Biochemist: The target is the uncharacterized Mycolicibacterium smegmatis protein MSMEG_5790/MSMEI_5637: MPAGVDLEKETVITGRVVDGSGQAVGGAFVRLLDGSDEFTAEVVASATGDFRFFAAPGTWTVRALSSAGNGNVTVAPTGAGIHEVDVKVA

The starting antibody Fv is: VH: QVQLVQSGAEVKKPGSSVKVSCKASGGSFIRSSFSWVRQAPGQGLEYLGWIIPFNGYTKYNEKFKGRVTITADKSTSTAYMELSSLRSEDTAVYYCARKDLSASSSGSGEYWGQGTMVTVSS VL: DVVMTQSPLSLPVTLGQPASISCRSSQSLVDFDGNTELYWFQQRPGQSPRRLIYKVSNRASGVPDRFSGSGSGTDFTLKISRVEAEDVGVYYCMQILQFPFTFGQGTKLEIK

Here is the predicted structure of the unmutated complex.
Amino acid sequence: MPAGVDLEKETVITGRVVDGSGQAVGGAFVRLLDGSDEFTAEVVASATGDFRFFAAPGTWTVRALSSAGNGNVTVAPTGAGIHEVDVKVA
Amino acid sequence: QVQLVQSGAEVKKPGSSVKVSCKASGGSFIRSSFSWVRQAPGQGLEYLGWIIPFNGYTKYNEKFKGRVTITADKSTSTAYMELSSLRSEDTAVYYCARKDLSASSSGSGEYWGQGTMVTVSS
Amino acid sequence: DVVMTQSPLSLPVTLGQPASISCRSSQSLVDFDGNTELYWFQQRPGQSPRRLIYKVSNRASGVPDRFSGSGSGTDFTLKISRVEAEDVGVYYCMQILQFPFTFGQGTKLEIK
Repeated sequence: MPAGVDLEKETVITGRVVDGSGQAVGGAFVRLLDGSDEFTAEVVASATGDFRFFAAPGTWTVRALSSAGNGNVTVAPTGAGIHEVDVKVA
Repeated sequence: QVQLVQSGAEVKKPGSSVKVSCKASGGSFIRSSFSWVRQAPGQGLEYLGWIIPFNGYTKYNEKFKGRVTITADKSTSTAYMELSSLRSEDTAVYYCARKDLSASSSGSGEYWGQGTMVTVSS
Repeated sequence: DVVMTQSPLSLPVTLGQPASISCRSSQSLVDFDGNTELYWFQQRPGQSPRRLIYKVSNRASGVPDRFSGSGSGTDFTLKISRVEAEDVGVYYCMQILQFPFTFGQGTKLEIK
């Protein structure tokens, strides 16, 4: 967790990109889409498939594009703290 | 109210560097992404790259590989773009743009700075 | 890079009349989930660009309903049903399917 992050105030969306067998998929392009399905940010998942976004509470879609396939997942944090969600790609 | 205020116009010689600042106020700096786009006189828009300040993740247009560096300073809520080895074709207005990571049902907020004219002349 | 081509580059229009701007991409902008990643921006004289349309046809907040977008695949259109004086400026299409995000050359809309 980066220095200066207040988990009592900040909402963190985090998780891993995994394939159909549950294995981590590194290097995926991971986009965060807002409630209108509009692009807001993109990161590259770590070698172990990890991604993280700081975002406001509400409904988000996490979209992954990878060599092992593509996928997305919806996550809807209602408040501060860490909200974990995995994205399966196929 | 979100505002982006950029540093003032600059006149530079070929071969030098320029660093443009983009001071953000309002909203959450850590919950944002910042992009840099330029516009040569009488021409269209060209994307340079972006930064996500909370982790320092950057992405650069390969056209500018090795010449552009985008940074952010969370303590001052300021994003920066530095372009080195300037050429006359780098003469342009440089814009910063901010995308809020809000879950708006009517689309996320997008805000632009006023632009910074960089003139490269011998 | 995805090349975005606009036509016309200059568009003189009589007040109150419709305007239509075309944008063509060098490859399909449809991603794997069916979304089409085409945006329209407006730049009024002396101002920064402002987002008008996202994902082909969705108006950004505060954009009047006289602006509409349509199209699919590689061919897209921005329409203004009745041009007003405040619509003078340059209009750009942009793709965000893949980085670098790229813009069309721009279409300068003027009142004749």

Where do they meet?

Structural biologist: All structures and outcomes here are computed, not measured. Numbering is sequential along each chain, with H: and L: marking the antibody's heavy and light chains and target residues unprefixed. CDR-H3 and the light chain surround the acidic D34–F39 loop, while CDR-H1 and CDR-H2 cover the strands around V43 and F54.

Biochemist: Compare each design with the parent sequence, the best so far. How do you rate L:F101Y?

Structural biologist: Harmful, by prediction. Either ring packs against F39 from CDR-L3, but the added hydroxyl finds no target partner and may be costly to bury.

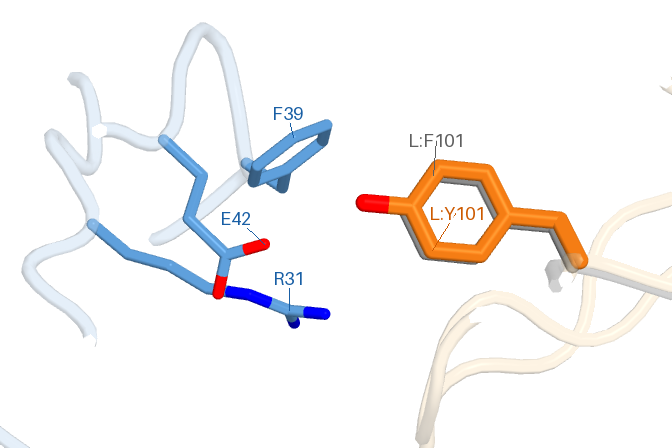
L:F101Y near R31, F39 and E42, with the old side chain gray, the new orange and target residues blue. Each close-up shows one of several predicted models, with close polar atoms joined by dashes; the discussion ignores those that don't recur across predictions.

Biochemist: Does H:F54Y with H:N55S hurt binding?

Structural biologist: No, it is predicted to help, and both swaps stay. In CDR-H2, the ring keeps F54 and trades R52 and F53 for V5. Serine hydrogen-bonds to the R52 backbone, whereas asparagine only grazes V43. Either swap could be responsible.

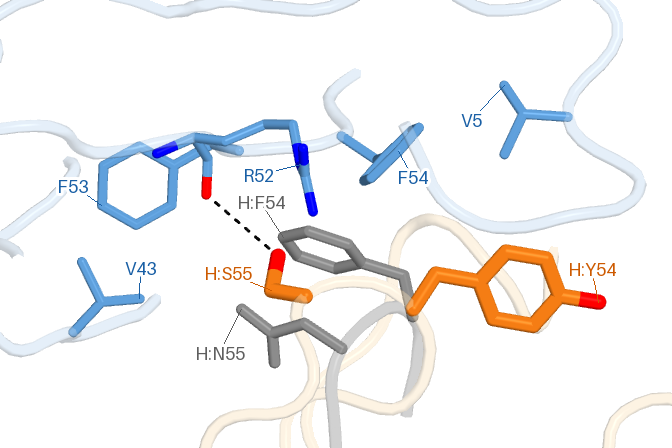
H:F54Y and H:N55S near V5, R52 and F54.

Biochemist: After H:D100P, does binding go down?

Structural biologist: Yes, predicted binding drops. Both residues merely brush T40, but nearby backbone hydrogen bonds rearrange, so proline's rigidity may distort CDR-H3.

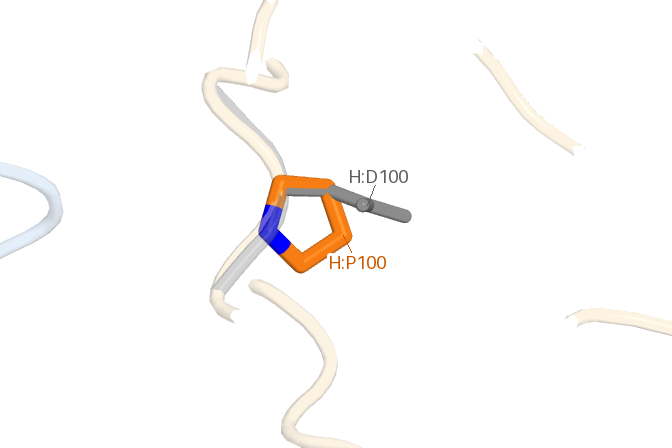
H:D100P, with no target residue close enough to draw.

Biochemist: Tighter or looser after H:S55Q with L:F101Q?

Structural biologist: Neither, as modelled, so the parent sequence stands. H:Q55 keeps the R52 backbone bond and adds packing there, while L:Q101 nearly loses F39. A gain and a loss may cancel.

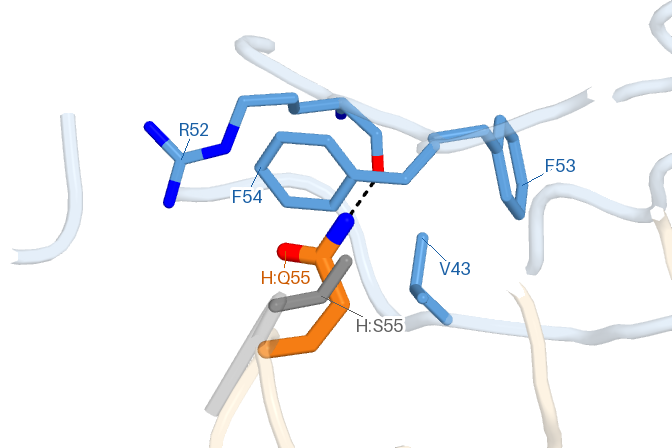
H:S55Q near V43, R52 and F54.

Biochemist: Rate H:S105P with L:E37W.

Structural biologist: Beneficial in the prediction, and both carry forward. In CDR-L1, a glutamate that scarcely reaches R31 becomes a tryptophan lying against L33 and F39, plausibly covering hydrophobic surface while removing negative charge near the acidic loop. In CDR-H3, serine's faint contacts give way to a backbone hydrogen bond with S36.

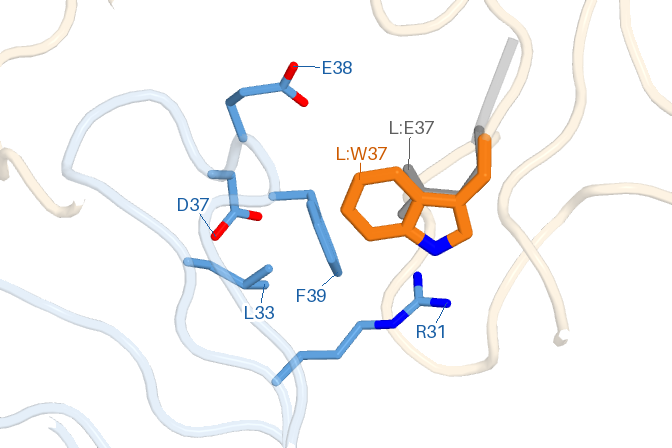
L:E37W near R31, L33 and F39.

Biochemist: Does H:S55Y with H:A103T hurt?

Structural biologist: No, computed binding is essentially unchanged, and neither stays. Tyrosine rests on V43 and R52, replacing a serine with little contact in this parent sequence. Threonine keeps alanine's G58 and W60 contacts but loses its backbone bond to G35.

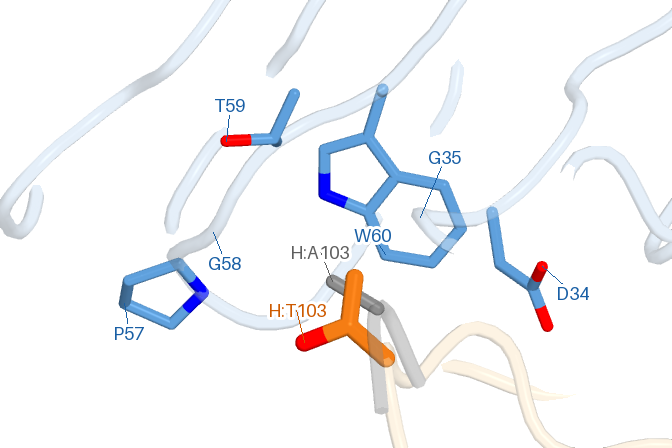
H:A103T near G35, G58 and W60.

Biochemist: Does binding fall after H:L101F with H:P105S?

Structural biologist: No, it is predicted to stay level, so the parent sequence remains. In CDR-H3, phenylalanine trades L32 for T40 but retains A41, A55 and the backbone bond to A56. Serine loses proline's bond to S36.

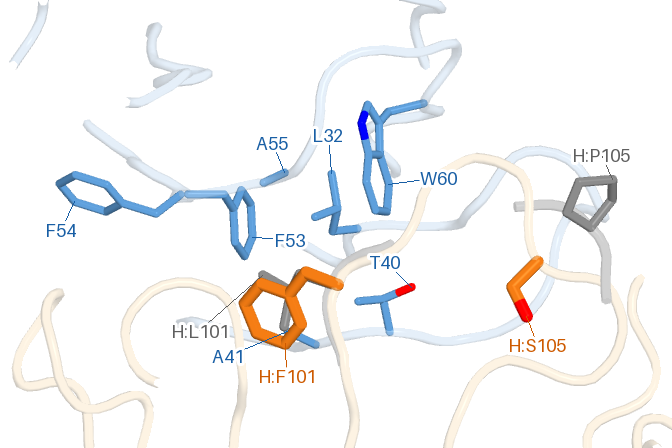
H:L101F and H:P105S, with L32, T40, A41 and A55.

Biochemist: Tighter or looser with L:W37Y and L:F101Y?

Structural biologist: Looser, as modelled. The smaller L:Y37 hardly reaches L33 and F39, and L:Y101 leaves F39 to hydrogen-bond with E42. Uncovering F39 on two fronts may be the cost.

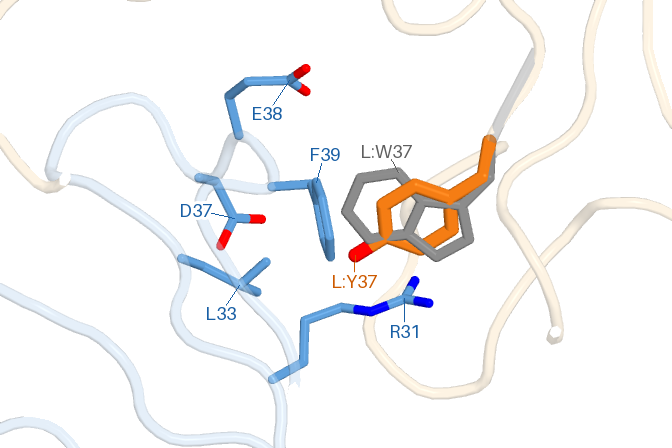
L:W37Y near R31, L33 and F39.

Biochemist: How does L:F101Y alone rate on this parent sequence?

Structural biologist: Slightly beneficial, by prediction, and it is kept. It exchanges F39 packing for a hydrogen bond to E42, a partner it lacks in the starting background. Perhaps L:W37 covering F39 makes that affordable. This also implicates L:W37Y in the previous design's loss.

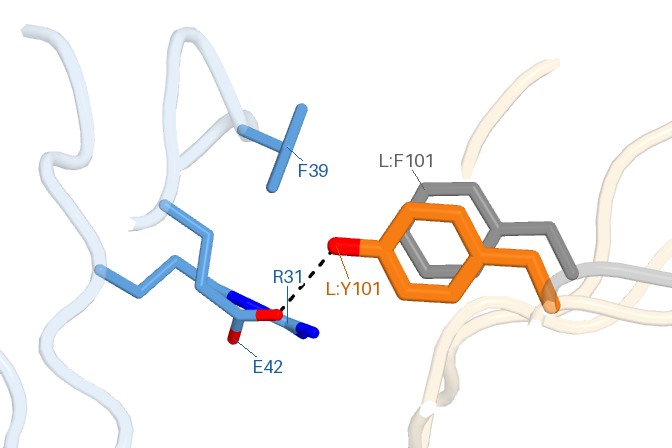
L:F101Y beside R31, F39 and E42.

Biochemist: Does H:R31F with L:Y39W hurt?

Structural biologist: Yes, predicted binding suffers greatly. In CDR-H1, phenylalanine retains packing along F54–A56 and adds T11, but cannot replace arginine's salt bridge to E10. In CDR-L1, tryptophan keeps the E38 hydrogen bond while its packing moves from E38 to F39. The salt bridge is a plausible cause, though neither swap is isolated.

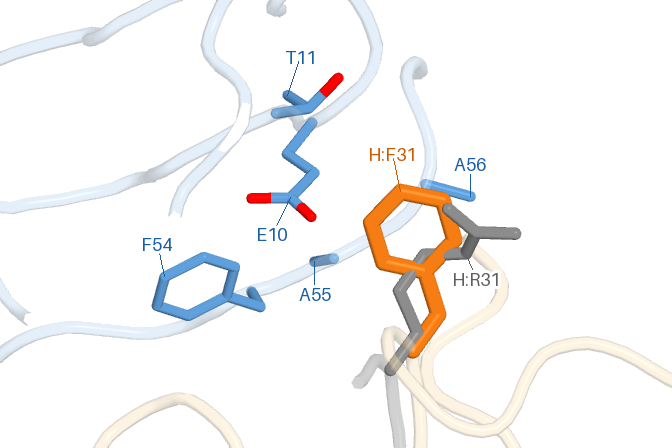
H:R31F near E10, T11 and F54.

Biochemist: After H:D100H with H:L101W, does binding go down?

Structural biologist: No, modelled binding holds level, and neither is kept. Histidine loses only a glancing T40 contact. Tryptophan keeps A41, exchanges L32, F53 and A55 for T40 and W60, and bonds to the backbone of F54 instead of A56. This spot seems to accommodate bulk.

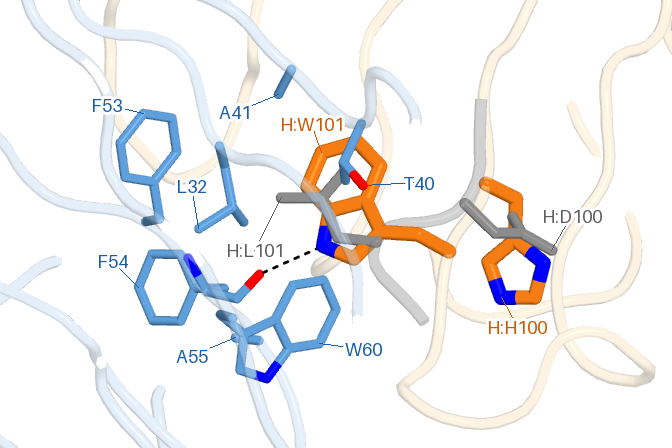
H:L101W and H:D100H, with T40, A41, F54 and W60.

Biochemist: Tighter or looser after H:L101F with H:S102T?

Structural biologist: Looser, the prediction says. Phenylalanine trades L32 and F53 for T40, while threonine, like serine, only skims D34, A56 and W60. Elsewhere, H:W50 and H:I52 lose V43.

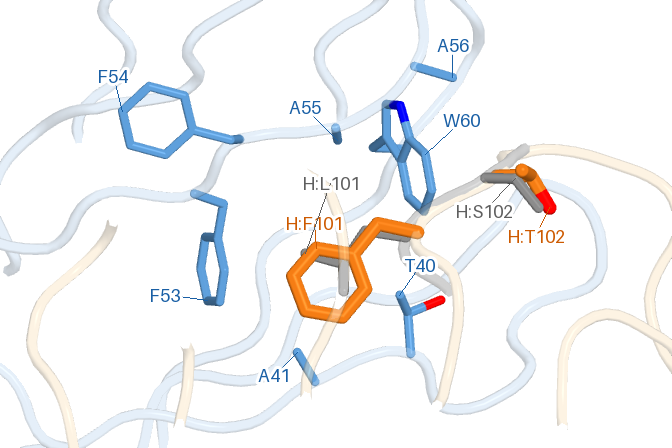
H:L101F and H:S102T near T40, A56 and W60.

Biochemist: Rate H:S55L with H:Y57E.

Structural biologist: Harmful, as computed. Both CDR-H2 positions lose their bonds to the R52 backbone. Leucine packs against R52 and F54 instead. Glutamate keeps V43 and bonds to the V44 backbone, but gives up tyrosine's packing against F51 and R52, a surface that may prefer a ring.

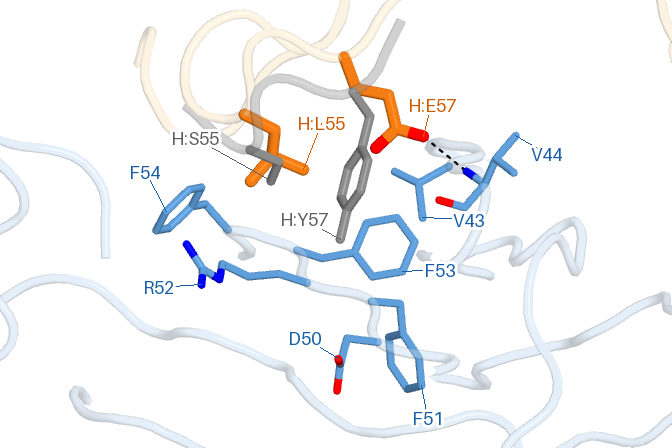
H:Y57E and H:S55L near V43, V44, F51 and R52.

Biochemist: Does H:L101F alone hurt?

Structural biologist: No, expected binding is about the same, and leucine stays. A41, A55 and the A56 bond persist. That points to H:S102T in the earlier pair's loss, although the contacts don't explain why, since the V43 contacts disappear here too.

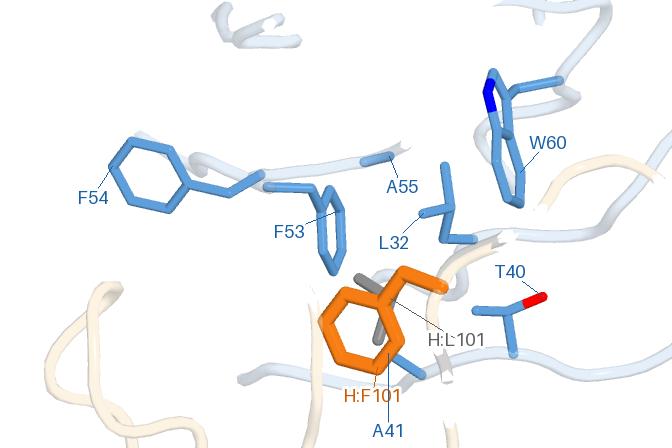
H:L101F near T40, A41 and A55.

Biochemist: Does binding drop after L:F32Q with L:Y54M?

Structural biologist: Yes, predicted binding drops sharply. The CDR-L1 phenylalanine spans R63, L65, N70 and G71, whereas glutamine keeps only N70. The framework methionine still lies against E38, as tyrosine does, so I suspect the lost L:F32 ring, without being able to separate the two.

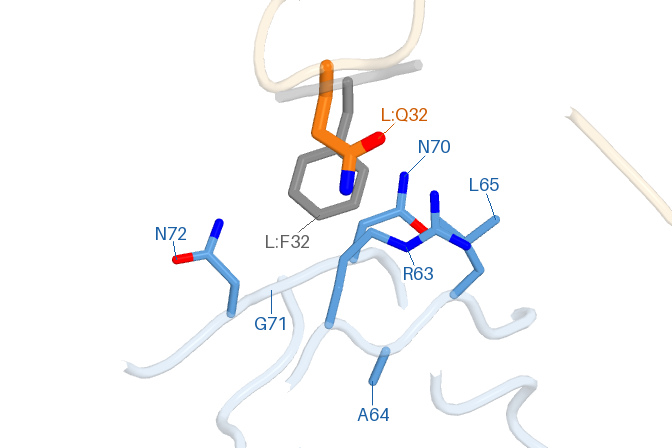
L:F32Q near R63, L65, N70 and G71.

Biochemist: Tighter or looser after L:I96D?

Structural biologist: Far looser, as modelled. This CDR-L3 position keeps its backbone bond to R31 and its F39 contact, so its own contacts don't explain the loss. Burying a carboxylate against F39, near an acidic loop, is probably expensive.

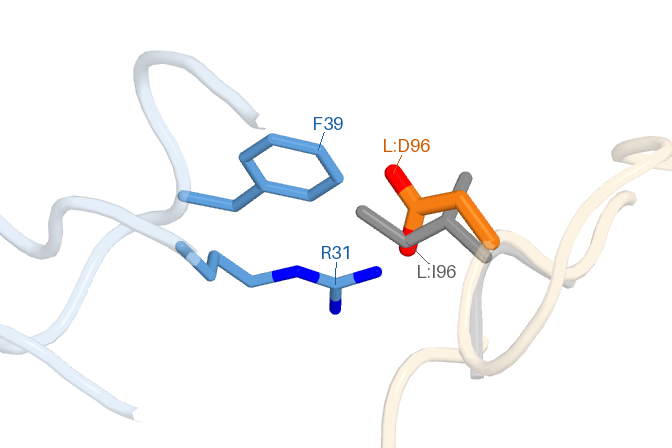
L:I96D beside R31 and F39.

Biochemist: Which design comes out best overall?

Structural biologist: The one carrying H:F54Y, H:N55S, H:S105P, L:E37W and L:F101Y: VH: QVQLVQSGAEVKKPGSSVKVSCKASGGSFIRSSFSWVRQAPGQGLEYLGWIIPYSGYTKYNEKFKGRVTITADKSTSTAYMELSSLRSEDTAVYYCARKDLSASPSGSGEYWGQGTMVTVSS VL: DVVMTQSPLSLPVTLGQPASISCRSSQSLVDFDGNTWLYWFQQRPGQSPRRLIYKVSNRASGVPDRFSGSGSGTDFTLKISRVEAEDVGVYYCMQILQFPYTFGQGTKLEIK

It is predicted to bind far better than the start, with a confidently modelled interface.

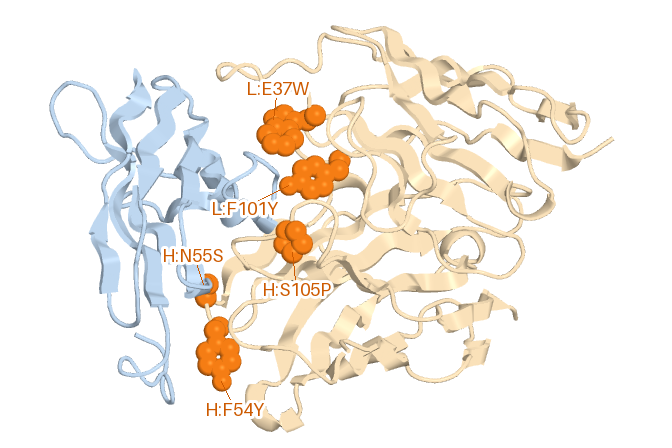
The final complex, target pale blue and binder pale orange, with side chains that differ from the start as orange spheres.

Biochemist: What does this target want from a binder?

Structural biologist: The predictions favor hydrophobic cover around L33 and F39, from a large ring at L:W37 and a nonpolar L:I96. In that setting, the L:Y101 hydroxyl facing E42 adds a little. Paired swaps suggest keeping an aromatic L:F32 against R63 and L65, a positive H:R31 opposite E10, and tyrosines at L:Y39 and L:Y54 beside E38. They also favor the H:Y54 and H:Y57 rings, with H:S55 and H:Y57 hydrogen-bonding to the R52 backbone. H:L101 accepts larger hydrophobic side chains without gain.

The predictions argue against negative charge at L:I96, a smaller ring at L:W37, proline at H:D100 and probably threonine at H:S102. Those two CDR-H3 positions seem to matter even though they hardly touch the target.